Interviewer: The target is 50S ribosomal protein L11 methyltransferase from the Terrabacteria group, possibly just one domain: MTRYYALVLVPEDVPEDEACDAAFDLLSPFILTDSGQPEDAKFDYLLDPEDISVIGEDEGDRNVWRAGDIADKLGQLQVEAIVTPDGRWHEVEPGQMWDDEAWVAKGGEILLRQPGCLALRHVLHT

The starting antibody Fv, numbered sequentially along each chain, is: VH: QVQLQESGPGLVKPSQTLSLTCSFSGFSRSTRRIPIGWIRQPSGKGLEWLAHIYGKNIIWYNPSLKSRLTISKDTSKNQVSLKITSVTAADTAVYFCARLSTSTLALASWGQGTLVTVSS VL: DIQMTQSTSSLSASVGDRVTITCRASQSIDDYLNWYQQKPGKAVKLLIYWADSLESGVPSRFSGSGSGTDYTLTISSLQQEDFATYFCQQIDRGKLTFGQGTKLEIK

Co-folded model of the target and the binder:
């Protein structure tokens, strides 16, 4: 798959109007680039529809939640990766999809450890 | 509406460093995550991508020119700068800045360009 | 590195003609293939993205097609304002490559 969803959990103390920039900072170590990035690159582009205006909870295409509010419905969000505030990348195992029971259980527990964090869903390209 | 404008020296002598600035405006939100790139065009020739910068320090360079290029971004001024070292006559071109759309991966907005001539 | 070739550097046509401009990649690419229009004294304009998607505000007489290595831009009925130079462009792992351009001239 050339595209997938990732949730980024920004620290709870980050103001809402800084959340998109904070999420970008958490994602940036995982971007494939020439500028000396880690071997752990996971994607090459952040594919946001209207990247400035998307994060603001436009009606119809919600991509922002409190993590605790979605922990029990992660399997409906097509998410295959979660980045936590400590900068760790969590993802489906090889051969799993976003709706795999083991992944959904693991992702739900990750979200419940951070229930007050804003969770921002991003489209990533590989 | 996002608008971009290039600023450059017009004339540069061989072996010197060419410095360009792209100023962008028309934003309703933070410009920190707006990818900006540089493209050049020698007279009568095609377009050549040089570099782009995403955020503060996520950078890509054209591999054939990488050793001579430095791109940087000053979000407080809404400016992106490009430097090209050790210029020769081959660096004479119109220089454009452009915004890379993250929704389409296309250069959706372009400046009008600024001519830089490398001449003794 | 991926090379983009527009084998025709100049093409003559008349108002009302159907015009096709081609672009070939040196290896198979994803459909992140874009088309641009350039006129002297004007900003470069995006026409087509993702090989076949029409940018907002671009007239419907423009269309794109292709996949793999071979891509085309078609103007179904040429208008006076369409005389310009046309470039294809791809992006791969953050690096952009343009074709050489095809200048469309009045016959």
């Amino acid at each position: 798959m050339t595209r997938y969803y990732a949730l980024v959990l920004v620290p709870e103390d980050v103001p809402e109007d800084e959340a998109c920039d904070a999420a970008f900072d958490l994602l940036s170590p995982f971007i494939l680039t020439d500028s000396g990035q880690p071997e752990d690159a996971k994607f090459d582009y952040l594919l946001d529809p209207e990247d400035i205006s998307v994060i603001g909870e436009d009606e119809g295409d919600r991509n922002v939640w409190r993590a605790g509010d979605i922990a029990d419905k992660l399997g409906q969000l097509q998410v295959e990766a979660i980045v936590t505030p400590d900068g760790r990348w969590h993802e489906v195992e090889p051969g799993q999809m976003w709706d795999d029971e083991a992944w959904v259980a693991k992702g739900g527990e990750i979200l419940l450890r951070q229930p007050g964090c804003l969770a921002l869903r991003h489209v990533l390209h590989t | 509406q996002v608008q971009l404008q290039e600023s450059g020296p017009g004339l540069v002598k061989p072996s010197q460093t060419l410095s360009l600035t792209c100023s962008f405006s028309g934003f309703s939100r933070s410009t920190r995550r707006i990818p900006i790139g540089w493209i050049r065009q020698p007279s009568g020739k095609g377009l050549e991508w040089l570099a782009h910068i995403y955020g503060k320090n996520i950078i890509w360079y054209n591999p054939s020119l990488k050793s001579r290029l430095t791109i940087s971004k000053d979000t407080s001024k809404n400016q992106v700068s490009l430097k090209i070292t050790s210029v020769t006559a081959a660096d004479t071109a119109v220089y454009f800045c452009a915004r890379l759309s993250t929704s389409t991966l296309a250069l959706a907005s372009w400046g009008q360009g600024t001519l830089v001539t490398v001449s003794s | 590195d991926i090379q983009m070739t527009q084998s025709t550097s100049s093409l003559s046509a008349s108002v009302g003609d159907r015009v096709t401009i081609t672009c070939r990649a040196s290896q198979s690419i994803d459909d992140y293939l874009n088309w641009y229009q350039q006129k002297p004294g004007k900003a470069v304009k995006l026409l087509i993205y993702w090989a076949d998607s029409l940018e907002s505000g671009v007239p419907s007489r423009f269309s794109g097609s292709g996949s793999g290595t071979d891509y085309t831009l078609t103007i179904s009925s040429l208008q006076q304002e369409d005389f310009a130079t046309y470039f294809c462009q791809q992006i791969d792992r953050g690096k952009l490559t343009f074709g050489q351009g095809t200048k469309l001239e009045i016959k």

Where do they meet?

Designer: At an acidic site with exposed hydrophobic residues. Heavy R33, heavy R32 and light K95 pair with target D21, D25 and D34, respectively, while other side chains cover target F24, I31, Y45 and L47. All structures and outcomes here are computed predictions, and real binding may differ.

Interviewer: What does light Y32->F do?

Designer: Predicted binding is essentially unchanged, so the parent sequence stays. Losing the hydroxyl removes a hydrogen bond to target R3, but the ring keeps target H125 and adds M1 and Y45, perhaps compensating.

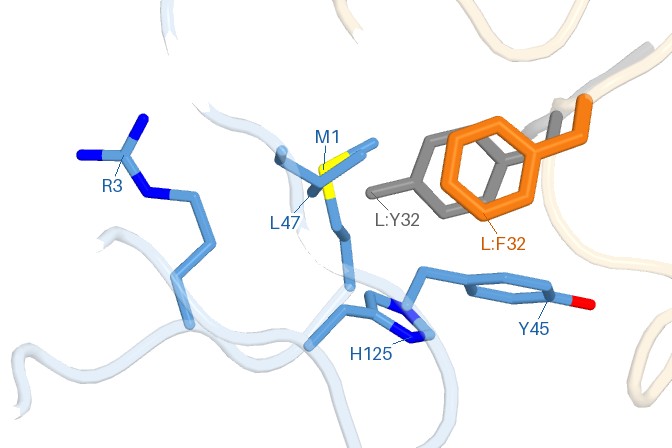
Light Y32->F, old side chain gray and new orange, with target M1, R3, Y45, L47 and H125 in blue. These views use one predicted model apiece and draw its polar contacts as dashes; only those that persist from model to model count as bonds in the text.

Interviewer: And light D92->G?

Designer: Computed binding goes down, and the mutation is dropped. Both residues only graze target Y45, so the contacts don't explain it.

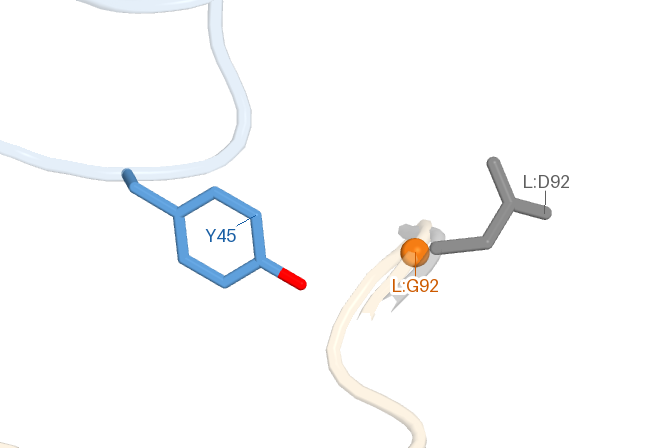
Light D92->G with target Y45.

Interviewer: What about heavy W60->N with heavy S103->D?

Designer: The pair is predicted to boost binding, and this variant becomes the parent sequence. The smaller N60 keeps target T33 but gives up I31 and a hydrogen bond to the L32 backbone. Heavy D103 loses a backbone bond to target D48. The benefit may arise elsewhere: heavy R29 gains a salt bridge to target D51, and heavy R33 bonds to target E50's backbone.

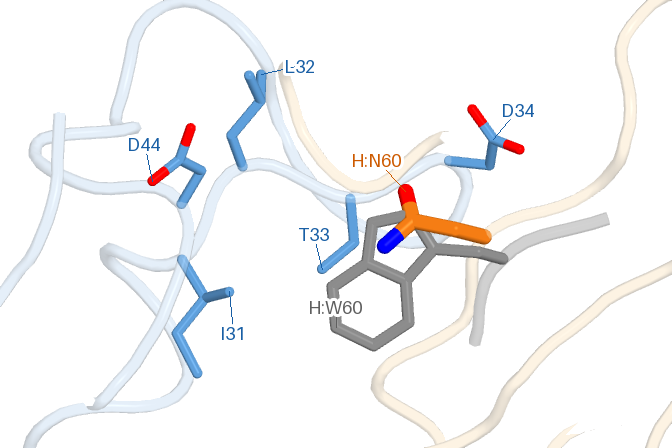
Heavy W60->N with target I31, L32, T33, D34 and D44.

Interviewer: How does light Y32->F fare in this background?

Designer: Now predicted binding is improved, and the mutation is kept. The ring again loses target R3 and retains H125, while heavy I59's backbone hydrogen bond moves from target S35 to T33. That doesn't clearly explain the gain, but a mutation's effect can evidently depend on its background.

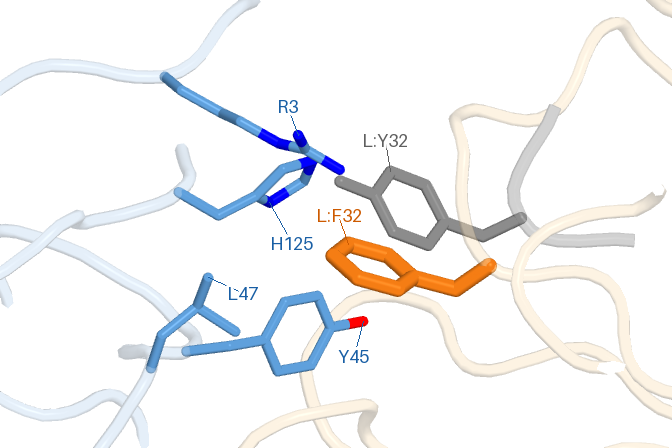
Light Y32->F with target R3, Y45, L47 and H125.

Interviewer: Suppose tryptophan returns, with heavy N60->W?

Designer: That is predicted to weaken binding, so asparagine stays. Tryptophan recovers its old contacts, but heavy R29 loses its bridge to target D51, and light D92 and R93 lose backbone bonds to target Y45. Its bulk may improve the local fit at the wider interface's expense.

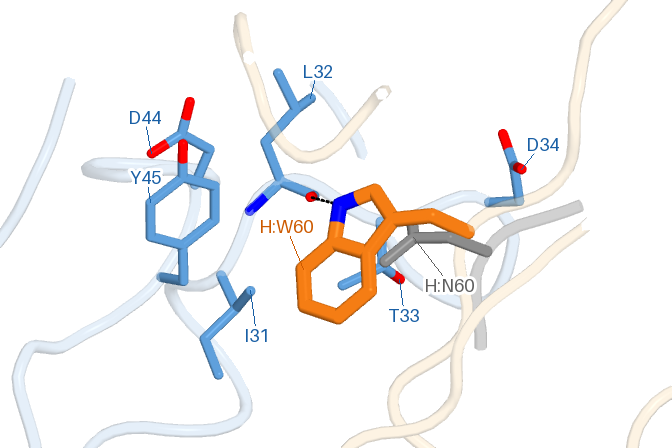
Heavy N60->W with target I31, L32, T33 and Y45.

Interviewer: What happens with heavy T102->K and heavy L105->M?

Designer: Computed binding falls sharply, and neither is kept. T102 rests against target D48 and hydrogen-bonds to its backbone, whereas lysine only brushes that stretch. M105 keeps target Y45 and adds L47. The lost bonds are a plausible cause, though the mutations aren't separated.

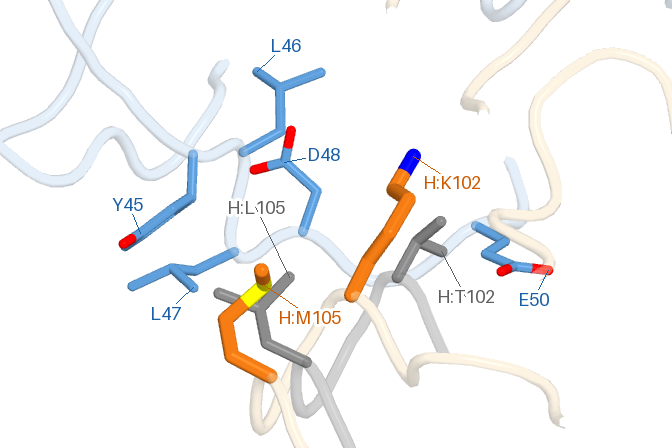
Heavy T102->K and L105->M with target Y45, L47, D48 and E50.

Interviewer: And heavy R29->K?

Designer: Predicted binding holds about level, leaving the parent sequence in place. Lysine loses contact with target E50 but preserves the salt bridge to D51, so either positive side chain seems to serve.

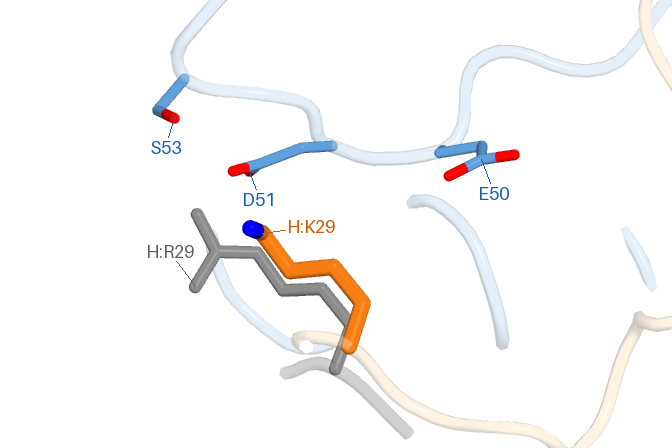
Heavy R29->K with target E50, D51 and S53.

Interviewer: How about heavy R29->E with light R93->Q?

Designer: This variant is less likely to bind, by the model, and is set aside. Glutamate forfeits the bridge to target D51 and lies against E50, which heavy D103 also approaches, suggesting repulsion. Light Q93 keeps target L32 and Y45 but loses a backbone bond to D44, so either mutation could contribute.

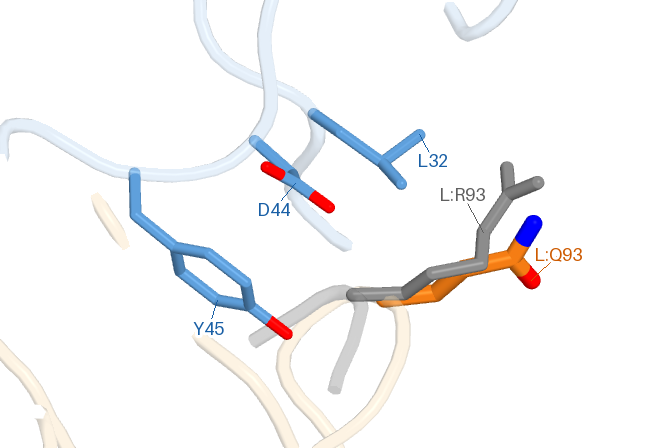
Light R93->Q with target L32, D44 and Y45.

Interviewer: What does light W50->S do?

Designer: Computed binding hardly moves, and the parent sequence stands. Tryptophan only skims target L47, and serine makes no lasting contact, so there may be little to lose locally.

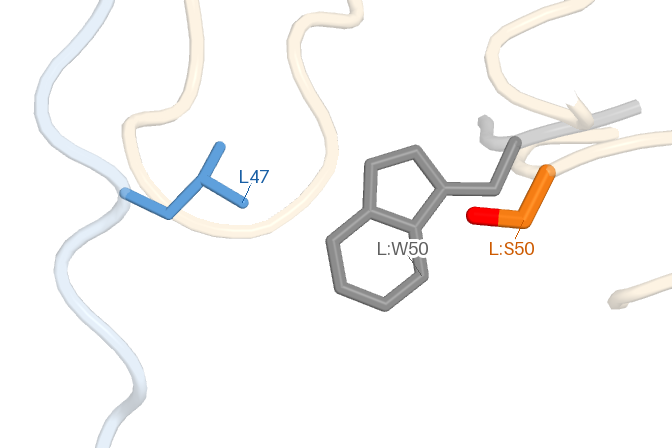
Light W50->S with target L47.

Interviewer: And heavy N60->D?

Designer: It is predicted to diminish binding greatly and is discarded. Asparagine sits lightly against target L32, T33 and D34. Aspartate gains a hydrogen bond to the D34 backbone but brings negative charge near that acidic side chain, while heavy I58 and I59 lose contacts. With size nearly unchanged, repulsion is the likely reason.

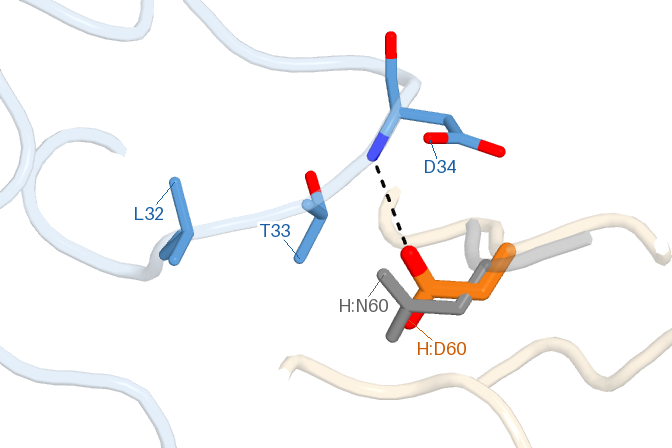
Heavy N60->D with target L32, T33 and D34.

Interviewer: What about heavy I59->K with light F32->D?

Designer: Predicted binding is reduced, so both are dropped. K59 keeps its backbone bonds to target T33 and D34 but leaves S35. Light D32 replaces ring packing against target H125 with a hydrogen bond, and heavy K66 loses its salt bridge to target D34.

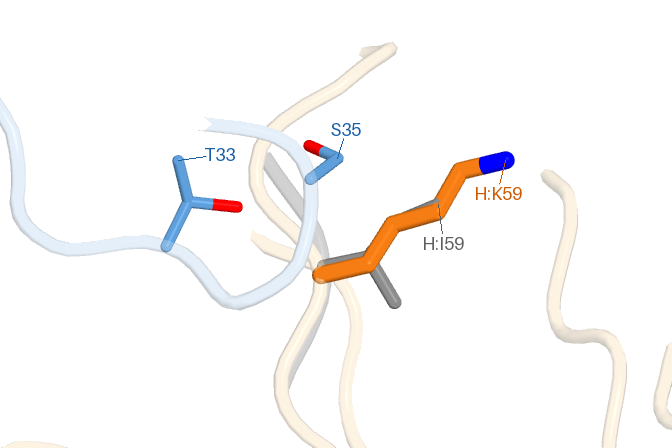
Heavy I59->K with target T33 and S35.

Interviewer: And heavy I59->K paired with heavy K56->E?

Designer: This is about as likely to bind, by the model, and the parent sequence stays. E56 loses contact with target D25, while K59 again preserves the backbone bonds, which need no particular side chain. That hints that light F32->D causes the previous decline, without isolating it.

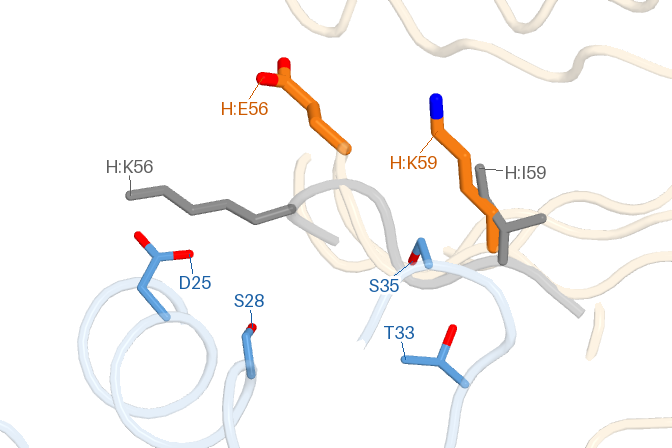
Heavy I59->K and K56->E with target D25, S28, T33 and S35.

Interviewer: What comes of heavy R32->K, light F32->V and light G94->Y?

Designer: Together they are predicted to weaken binding, and none is retained. Heavy K32 loses the salt bridge to target D25, and light V32 no longer reaches target H125. Light Y94 trades glycine's backbone bond to target Y45 for packing against I31 and Y45 and a bond to the L46 backbone. Heavy I59's backbone bonds also disappear, so no single cause stands out.

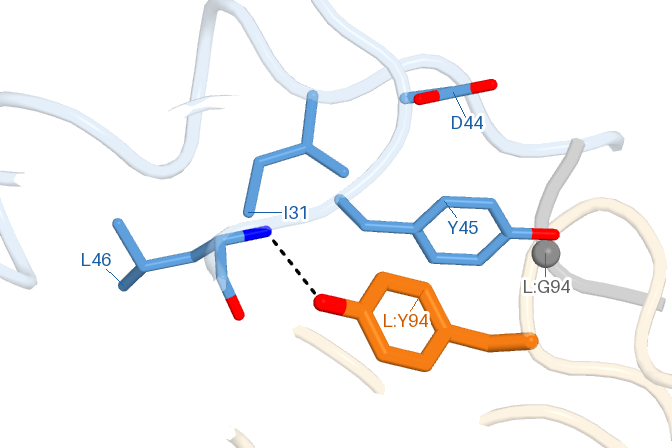
Light G94->Y with target I31, D44, Y45 and L46.

Interviewer: And heavy R29->K, heavy P35->I and light D92->R?

Designer: Computed binding goes up, and all three are carried forward. Heavy K29 loses the bridge to target D51, and light R92 loses a backbone bond to target Y45. However, heavy I35 reaches that tyrosine, which proline doesn't, and heavy H52 now presses against it and hydrogen-bonds to it. Better enclosure of the ring may outweigh the losses, though the credit belongs to the combination.

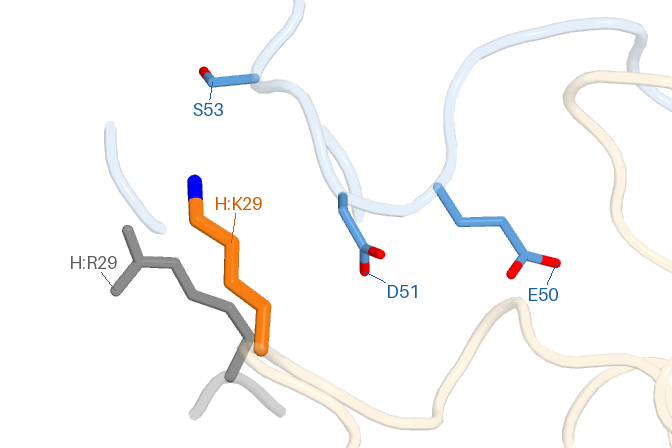
Heavy R29->K with target E50, D51 and S53.

Interviewer: Which design is best overall?

Designer: That variant, with a confidently modelled interface and predicted binding far above the start. It carries heavy R29->K, P35->I, W60->N and S103->D, plus light Y32->F and D92->R: VH: QVQLQESGPGLVKPSQTLSLTCSFSGFSKSTRRIIIGWIRQPSGKGLEWLAHIYGKNIINYNPSLKSRLTISKDTSKNQVSLKITSVTAADTAVYFCARLSTDTLALASWGQGTLVTVSS VL: DIQMTQSTSSLSASVGDRVTITCRASQSIDDFLNWYQQKPGKAVKLLIYWADSLESGVPSRFSGSGSGTDYTLTISSLQQEDFATYFCQQIRRGKLTFGQGTKLEIK

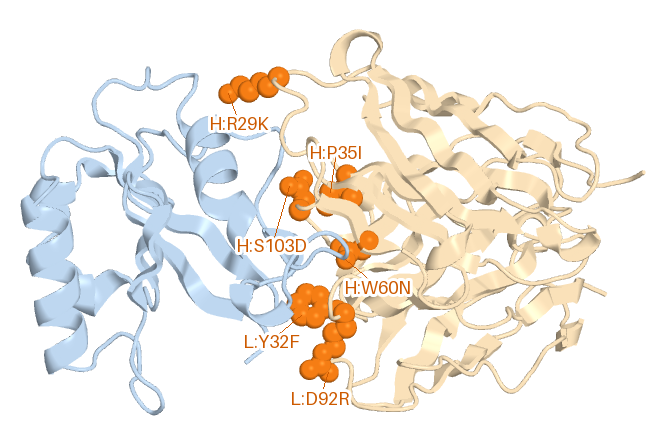
The final complex, target pale blue and binder pale orange, with side chains that differ from the start as orange spheres.

Interviewer: So what does this target want from a binder?

Designer: The predictions favor a largely hydrophobic surround for target Y45, from heavy I35, H52, Y54, L100 and L105 and light I91. Heavy Y54 and I58 cover target F24 and I31, and an aromatic ring at light 32 meets target H125.

Around that core, they favor positive partners for the acids: heavy R32 for target D25, heavy R99 for target E50 and light K95 for target D34. Backbone hydrogen bonds from heavy I59, heavy T102 and light G94 appear worth preserving, and heavy 60 does best with small, neutral asparagine.

They argue against bulk or negative charge at heavy 60. More tentatively, since these come in combinations, they disfavor an acid at heavy 29, losing the ring at light 32, and large side chains at heavy 102 or light 94.